Fitting a nanobody to a bacterial nucleotidyltransferase domain

How can one binder cover both charged and oily surface? This site, on a bacterial polymerase beta nucleotidyltransferase domain-containing protein, sets acidic strands beside a helix bearing aromatic and aliphatic side chains. Carboxylates need polar partners when buried, whereas hydrocarbon needs a close fit that excludes water. All structures and outcomes here are computed predictions, untested by experiment.

Target sequence: MVSDQETISSWRMKAIKEKMLLKESRERAKKIAKKCALHLAKKYRIKKAYLIGSSVGMSTFHHYSDIDLLIVGLKPELYFRALAEIYRFLPKGSELDLIPWEDAHEEIKERATTEGEILYEKPL

Starting nanobody: QVQLVESGGGLVQPRGSLRLSCAASGFTFSIRYMSWYRQAPGKEREMVSTINLRYGITNYSDSVKGRFTISRDNAKNTVYLHMNSLKPEDTAVYYCNALLSSGNPWGQGTQVTVSS

Here is the predicted structure of the unmutated complex.
Amino acid sequence: MVSDQETISSWRMKAIKEKMLLKESRERAKKIAKKCALHLAKKYRIKKAYLIGSSVGMSTFHHYSDIDLLIVGLKPELYFRALAEIYRFLPKGSELDLIPWEDAHEEIKERATTEGEILYEKPL
Amino acid sequence: QVQLVESGGGLVQPRGSLRLSCAASGFTFSIRYMSWYRQAPGKEREMVSTINLRYGITNYSDSVKGRFTISRDNAKNTVYLHMNSLKPEDTAVYYCNALLSSGNPWGQGTQVTVSS
């Protein structure tokens, strides 16, 4: 029979490993999201980019976090081209939702402004 | 692996309507976007419409805006293209496509022919 002390130690080691994996996943997602935002700023002249959702620690689905980018100022006619280009930055198993501010539900906008991270903002 | 099967193509008269279906199977959990493309004889394949499966955000080419509607049924892993006010220039093979970080699978296509 495994002692109570050995069982508690094993459980704590598992929790530490899980926490480390989540932190690494969040850091990778933030790096990729920033790369996407800077690309959109340079080529598509967006006004602002927010990172929202699981990449900011809002939910835990998988070891790889999805990236939710809320973008102000992306012209509707350029949406698909922009999406296809930033998808090239994603590693396998990582997916992205590109959300135009102008089409977003108020709940999403509120999450971005209260809990989200600004990745890019066009200077005045 | 993701497999896409289109259906619903056929012959239709001008100003008619048609609904295309694209059923996804296999490793469908990761699909964020499904799109319709079309290719007329002698032309390059062009985007028609795309939908974000999580948020329902849609986008359309200028040539179909106001006439076509993309929709989804996430329970069936299926997207639809509702085509109204059809014109002879809409005649093409219509292809379903999914956007994934691991690749861009295509369906085999379904023929839509609008008689002149």

Residues are numbered sequentially along each chain, without an antibody numbering scheme. Each variant is made from, and compared with, the incumbent, the best design so far.

(1) With Ile31Thr/Leu53Ser, the binder likely ranks far below the incumbent. Neither Ile31 in CDR1 nor Leu53 in CDR2 steadily touches the target, yet the variant cannot be placed reliably. Both mutations trade hydrocarbon for a hydroxyl and may disturb the loops themselves, but their effects are not separable here.

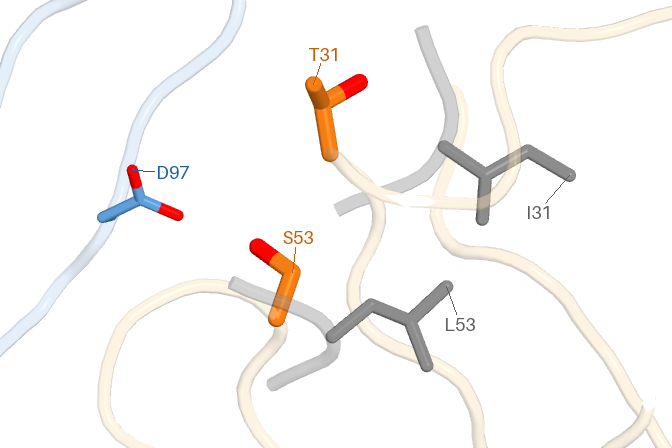
Ile31Thr/Leu53Ser is overlaid on the earlier pose near target Asp97, with old side chains gray, new ones orange and target residues blue. In every panel, a dashed line is a polar contact in that particular model; only those that persist from model to model count as bonds in the text.

(2) Against the target, the Tyr33Pro form is predicted to perform far worse than the incumbent. Tyr33 in CDR1 lies against target Leu83 and Tyr87 and hydrogen-bonds to Tyr79 and the Leu98 backbone. Proline lacks both the aromatic surface and the hydroxyl, and no dependable pose emerges.

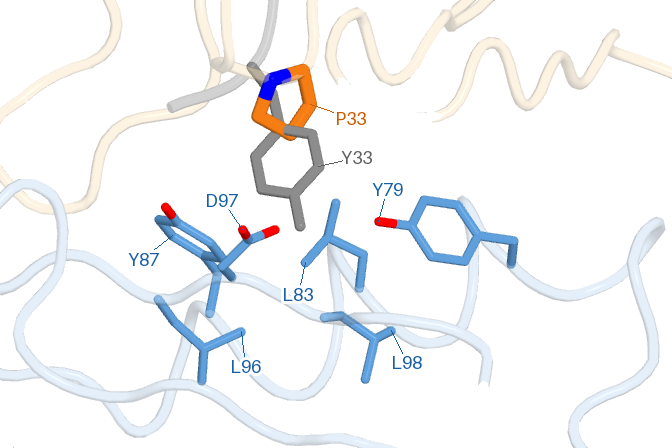
Tyr33Pro is shown with target Tyr79, Leu83, Tyr87 and Leu98.

(3) Arg54Gln/Ile57Trp, both in CDR2, makes for a worse binder in the prediction. Arg54 forms salt bridges with target Asp66, Asp68 and Asp97, whereas neutral glutamine only grazes Asp97. Trp57 keeps the isoleucine's contacts with target Ile99 and Pro100, adding Leu98 and a hydrogen bond to Tyr79. The lost charge is a plausible cause, although neither mutation is tried alone.

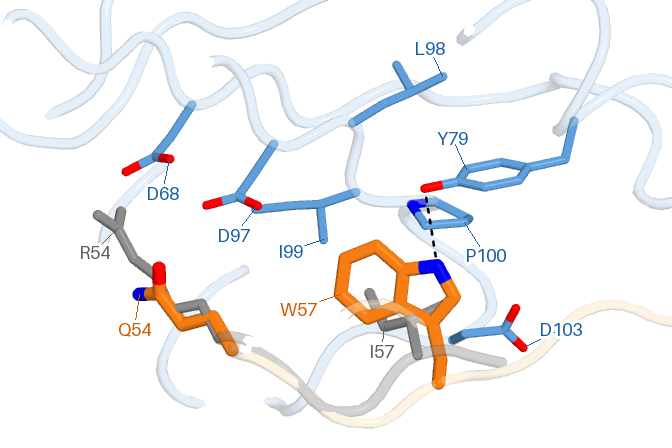
Arg54Gln/Ile57Trp is shown with target Asp68, Tyr79, Asp97, Ile99 and Pro100.

(4) With Leu100Gly, the binder likely ranks above the incumbent. Leu100 in CDR3 only brushes target Tyr87 and Glu95, and glycine only Tyr87. Binder Arg32 settles against target Asp97, while binder Tyr33 swaps its hydrogen bond to Tyr79 for one to the Leu96 backbone. These mixed changes do not clearly explain the gain. This variant becomes the incumbent.

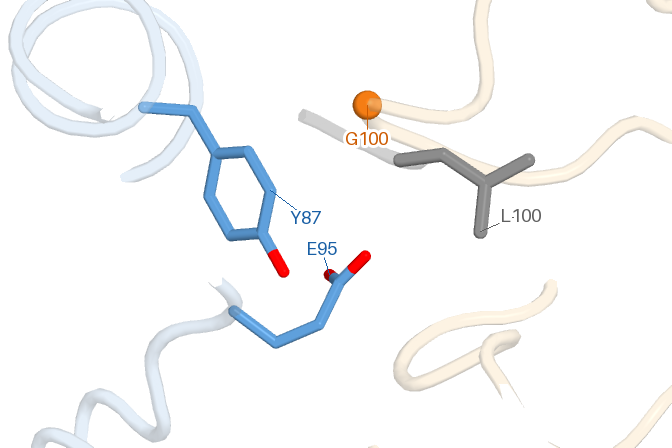
Leu100Gly is shown with target Tyr87 and Glu95.

(5) The Tyr55His form is expected to perform far worse than the incumbent. Tyr55 in CDR2 hydrogen-bonds to target Asp68 and rests against Asp97, Ile99 and Ile108. Histidine instead meets target Tyr64, the pose shifts, and binder Arg32 loses its salt bridge to Asp66. The smaller ring probably cannot span the acidic and nonpolar partners.

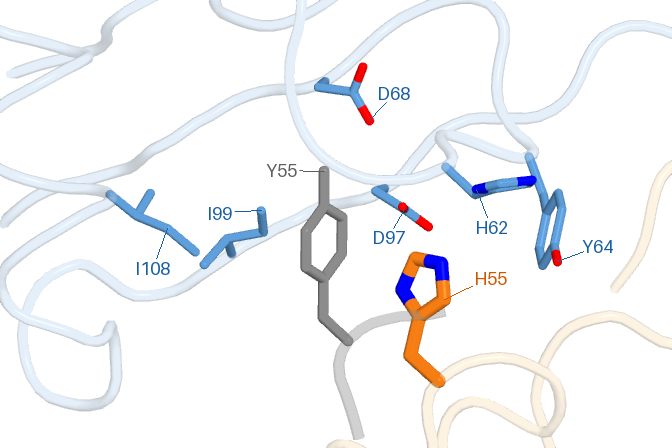
Tyr55His is shown with target Tyr64, Asp68, Asp97, Ile99 and Ile108.

(6) Tyr33Thr makes for a far worse binder in the model. Tyrosine's contacts with target Leu83, Tyr87 and the Leu96 and Leu98 backbone give way to an uncertain placement. Threonine retains a hydroxyl but, like proline, is presumably too short to link helix and strand.

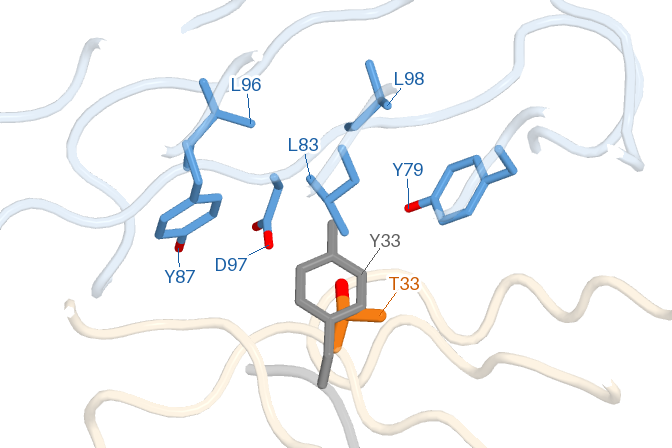
Tyr33Thr is shown with target Leu83, Tyr87, Leu96 and Leu98.

(7) With Ile31Thr/Gly100Arg, the binder likely ranks above the incumbent. Thr31, like isoleucine, makes no lasting target contact, and Arg100 only skims target Tyr87 and Glu95. Nearby, binder Tyr33 regains its hydrogen bond to Tyr79, and binder Ser101 gains bonds to the Gly93 and Ser94 backbone. Both mutations are carried forward.

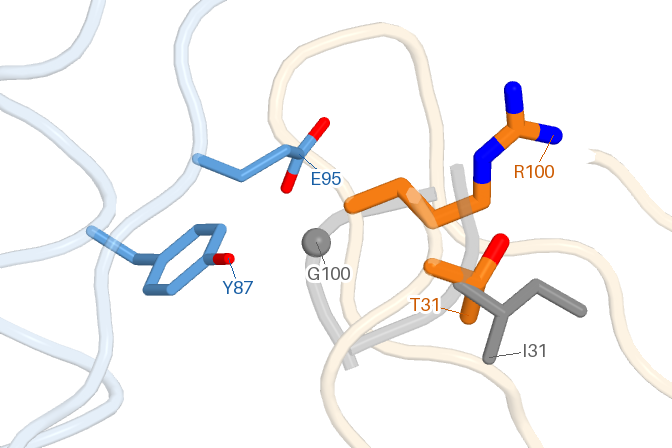
Ile31Thr/Gly100Arg is shown with target Tyr87 and Glu95.

(8) The Arg100Gly form is predicted to perform worse than the incumbent. The light touch on target Glu95 disappears, as do the bonds from binder Tyr33 to Tyr79 and from Ser101 to Ser94. Because Thr31 remains, this reversal isolates a benefit from arginine. Its charge may suit the acidic surroundings, which neither leucine nor glycine complements, although no salt bridge appears in the incumbent.

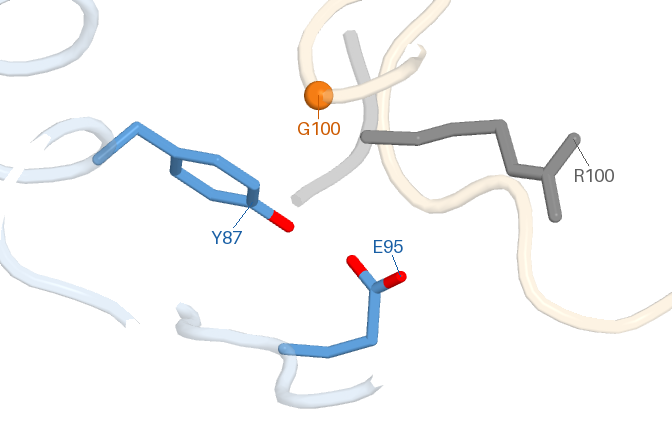
Arg100Gly is shown with target Tyr87 and Glu95.

(9) Tyr33Thr, now in the Thr31/Arg100 background, makes for a far worse predicted binder. Without the tyrosine reaching target Tyr79, Leu83, Tyr87 and Leu98, the complex again has no trustworthy pose.

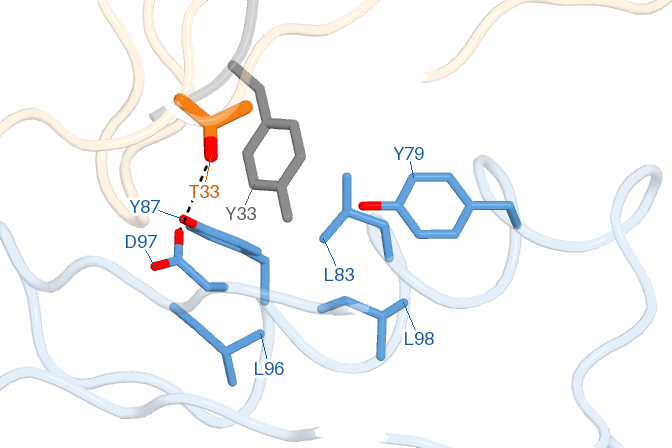
Tyr33Thr is shown with target Tyr79, Leu83, Tyr87 and Leu98.

(10) With Ser35Ala, the binder likely ranks below the incumbent. Ser35 in CDR1 just reaches target Phe80, and alanine does not. Binder Tyr37 also loses Phe80, Ile57 loses Pro100, and Asn59 loses its hydrogen bond to the Pro76 backbone. The hydroxyl may help position these neighbors.

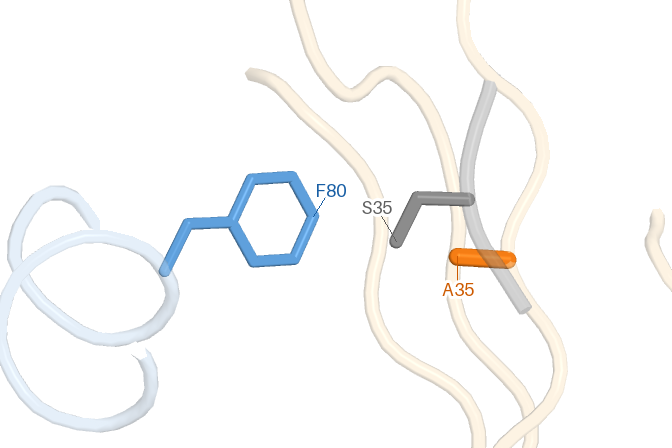
Ser35Ala is shown with target Phe80.

(11) The Leu53Ser form is expected to perform far worse than the incumbent. Leucine has no steady target partner, yet serine leaves the docking unresolved, so this mutation alone could account for the first variant's result. Leu53 may brace CDR2 between its contacting residues Asn52 and Arg54.

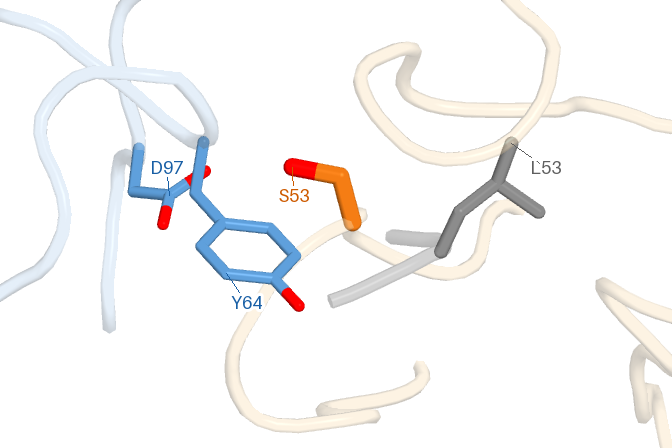
Leu53Ser is shown with target Tyr64 and Asp97.

(12) Leu53Ser/Ser102Asp makes for a far worse binder by prediction. Ser53 now hydrogen-bonds to target Asp97, while Asp102 in CDR3 loses serine's faint contact with target Lys92. The new bond apparently cannot replace whatever support leucine provides.

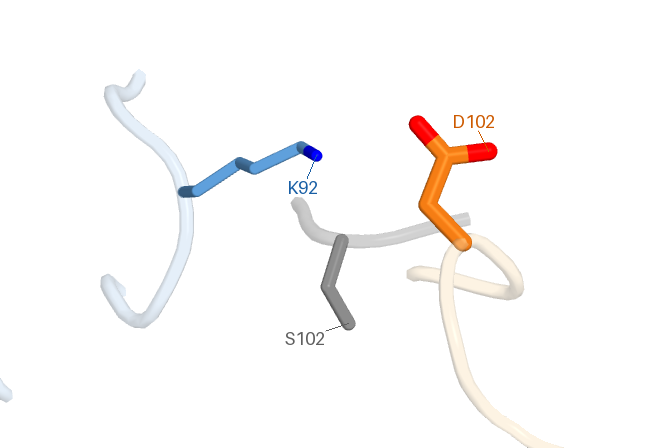
The Ser102Asp mutation is shown with target Lys92.

(13) With Tyr33Thr/Ser102Asp, the binder likely ranks far below the incumbent. Asp102 lies against target Lys92, but Thr33 gives up tyrosine's helix and backbone contacts and scarcely reaches Asp97. The earlier variants suggest that losing tyrosine is explanation enough.

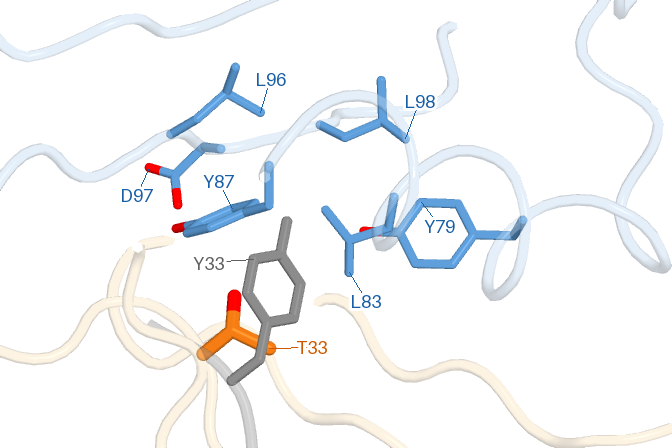
The Tyr33Thr mutation is shown with target Tyr79, Leu83, Tyr87, Asp97 and Leu98.

(14) The Arg32Lys/Ser101Ile form is predicted to perform far worse than the incumbent. Arg32 in CDR1 forms salt bridges with target Asp66 and Asp97, while Ser101 in CDR3 hydrogen-bonds to Glu95 and the backbone of Pro91, Gly93 and Ser94. The variant finds no convincing pose. Lysine keeps the charge without arginine's broad bonding group, and isoleucine has no hydroxyl, so either could be responsible.

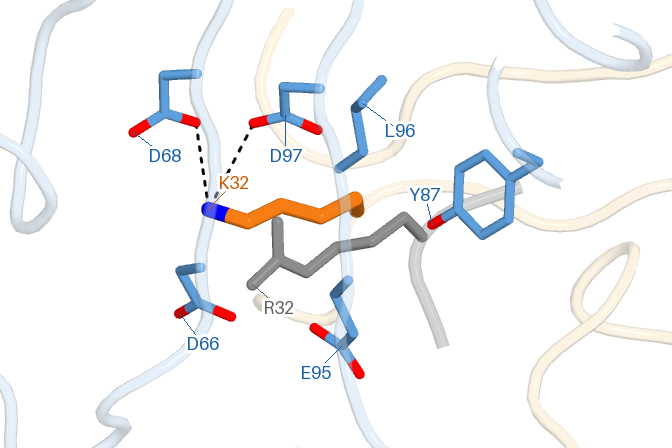
The Arg32Lys mutation is shown with target Asp66, Glu95 and Asp97.

(15) Ser30Ala/Leu99Met makes for an essentially unchanged binder in the model. Ala30 in CDR1 drops a marginal contact with target Glu95. Met99 in CDR3 keeps leucine's contacts with target Leu83 and Tyr87 and extends to Phe80 and Ala84. The helix seems to accept either nonpolar chain, and the incumbent stays.

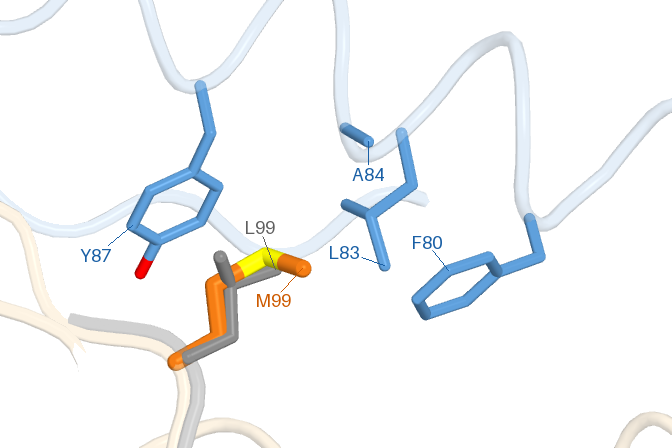
The Leu99Met mutation is shown with target Phe80, Leu83, Ala84 and Tyr87.

(16) With Ser102Asp, the binder likely ranks alongside the incumbent, which is retained. Aspartate contacts target Lys92 more fully than serine does but forms no salt bridge. This neutral result points to Leu53Ser and Tyr33Thr as the costly mutations in the earlier pairs.

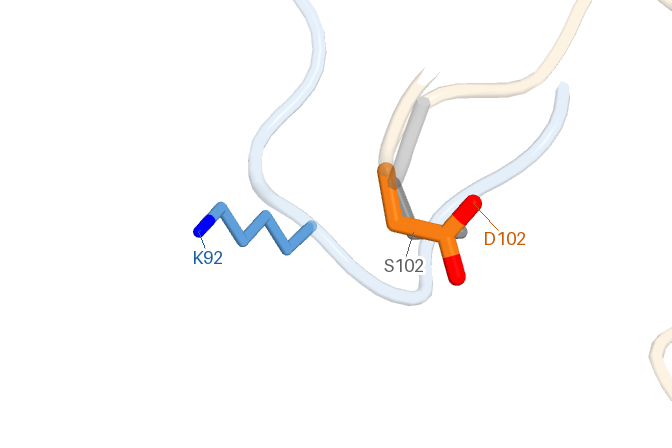
Ser102Asp is shown with target Lys92.

(17) The Asn59Met/Ser101Tyr form is expected to perform far worse than the incumbent. Met59 in CDR2 covers target Pro76, Tyr79 and Phe80 but forfeits asparagine's backbone hydrogen bond. Tyr101 loses all of serine's steady contacts, although binder Arg100 gains a salt bridge to Glu95. Tyrosine may be too bulky for the target loop, but the blame cannot be apportioned.

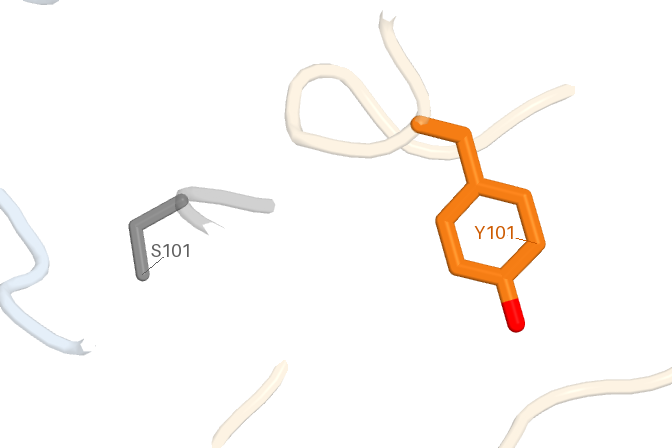
The Ser101Tyr mutation is shown with the old binder laid onto the new pose and no target residue near enough to draw.

(18) Arg32Leu makes for a far worse predicted binder. Leucine still touches target Asp97 but cannot form arginine's salt bridges to it and Asp66. Binder Tyr55 also loses its hydrogen bond to Asp68. Hydrocarbon probably leaves these carboxylates poorly compensated.

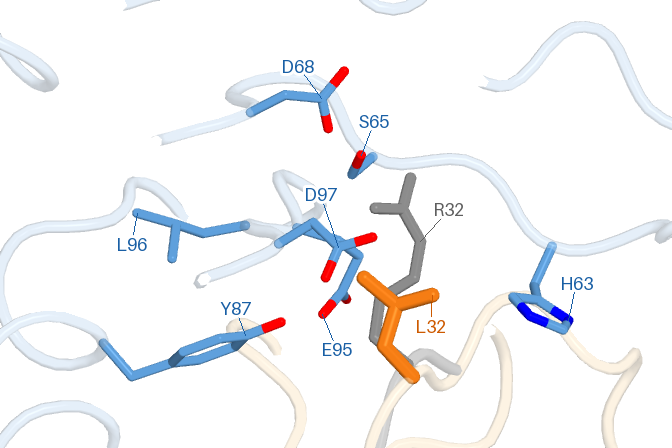
Arg32Leu is shown with target Asp68, Glu95 and Asp97.

The best design overall is variant 7, which differs from the start by Ile31Thr/Leu100Arg. It is predicted to bind far better than the start, with a confidently modelled interface.

Final nanobody: QVQLVESGGGLVQPRGSLRLSCAASGFTFSTRYMSWYRQAPGKEREMVSTINLRYGITNYSDSVKGRFTISRDNAKNTVYLHMNSLKPEDTAVYYCNALRSSGNPWGQGTQVTVSS

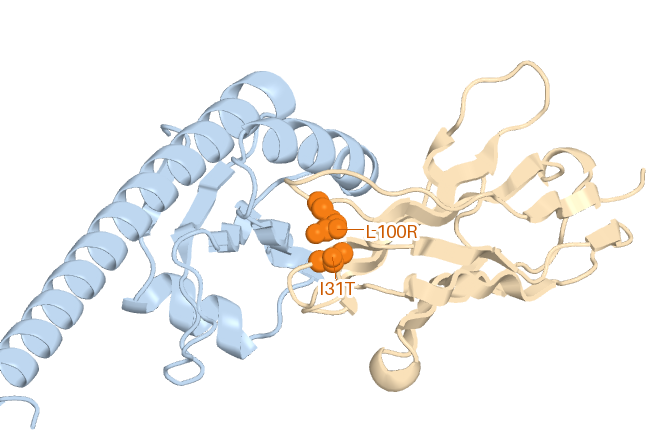
The final complex shows the target in pale blue, the binder in pale orange and the side chains changed from the start as orange spheres.

The predictions favor a binder that meets target Asp66, Asp68 and Asp97 with arginine at position 32 and probably 54. They favor tyrosine at binder positions 33 and 55, where ring and hydroxyl together link nonpolar and polar partners. Leucine or methionine at 99 suits the target helix, and a small hydrogen-bonding residue at 101 appears to suit the target loop, though that position is never varied alone. Among binder residues with little direct contact, Ser35, Leu53 and Arg100 are preferred, while 102 and apparently 30 are tolerant. The predictions argue against shortening either tyrosine, placing hydrocarbon at 32, or assuming that a residue without target contacts is free to change.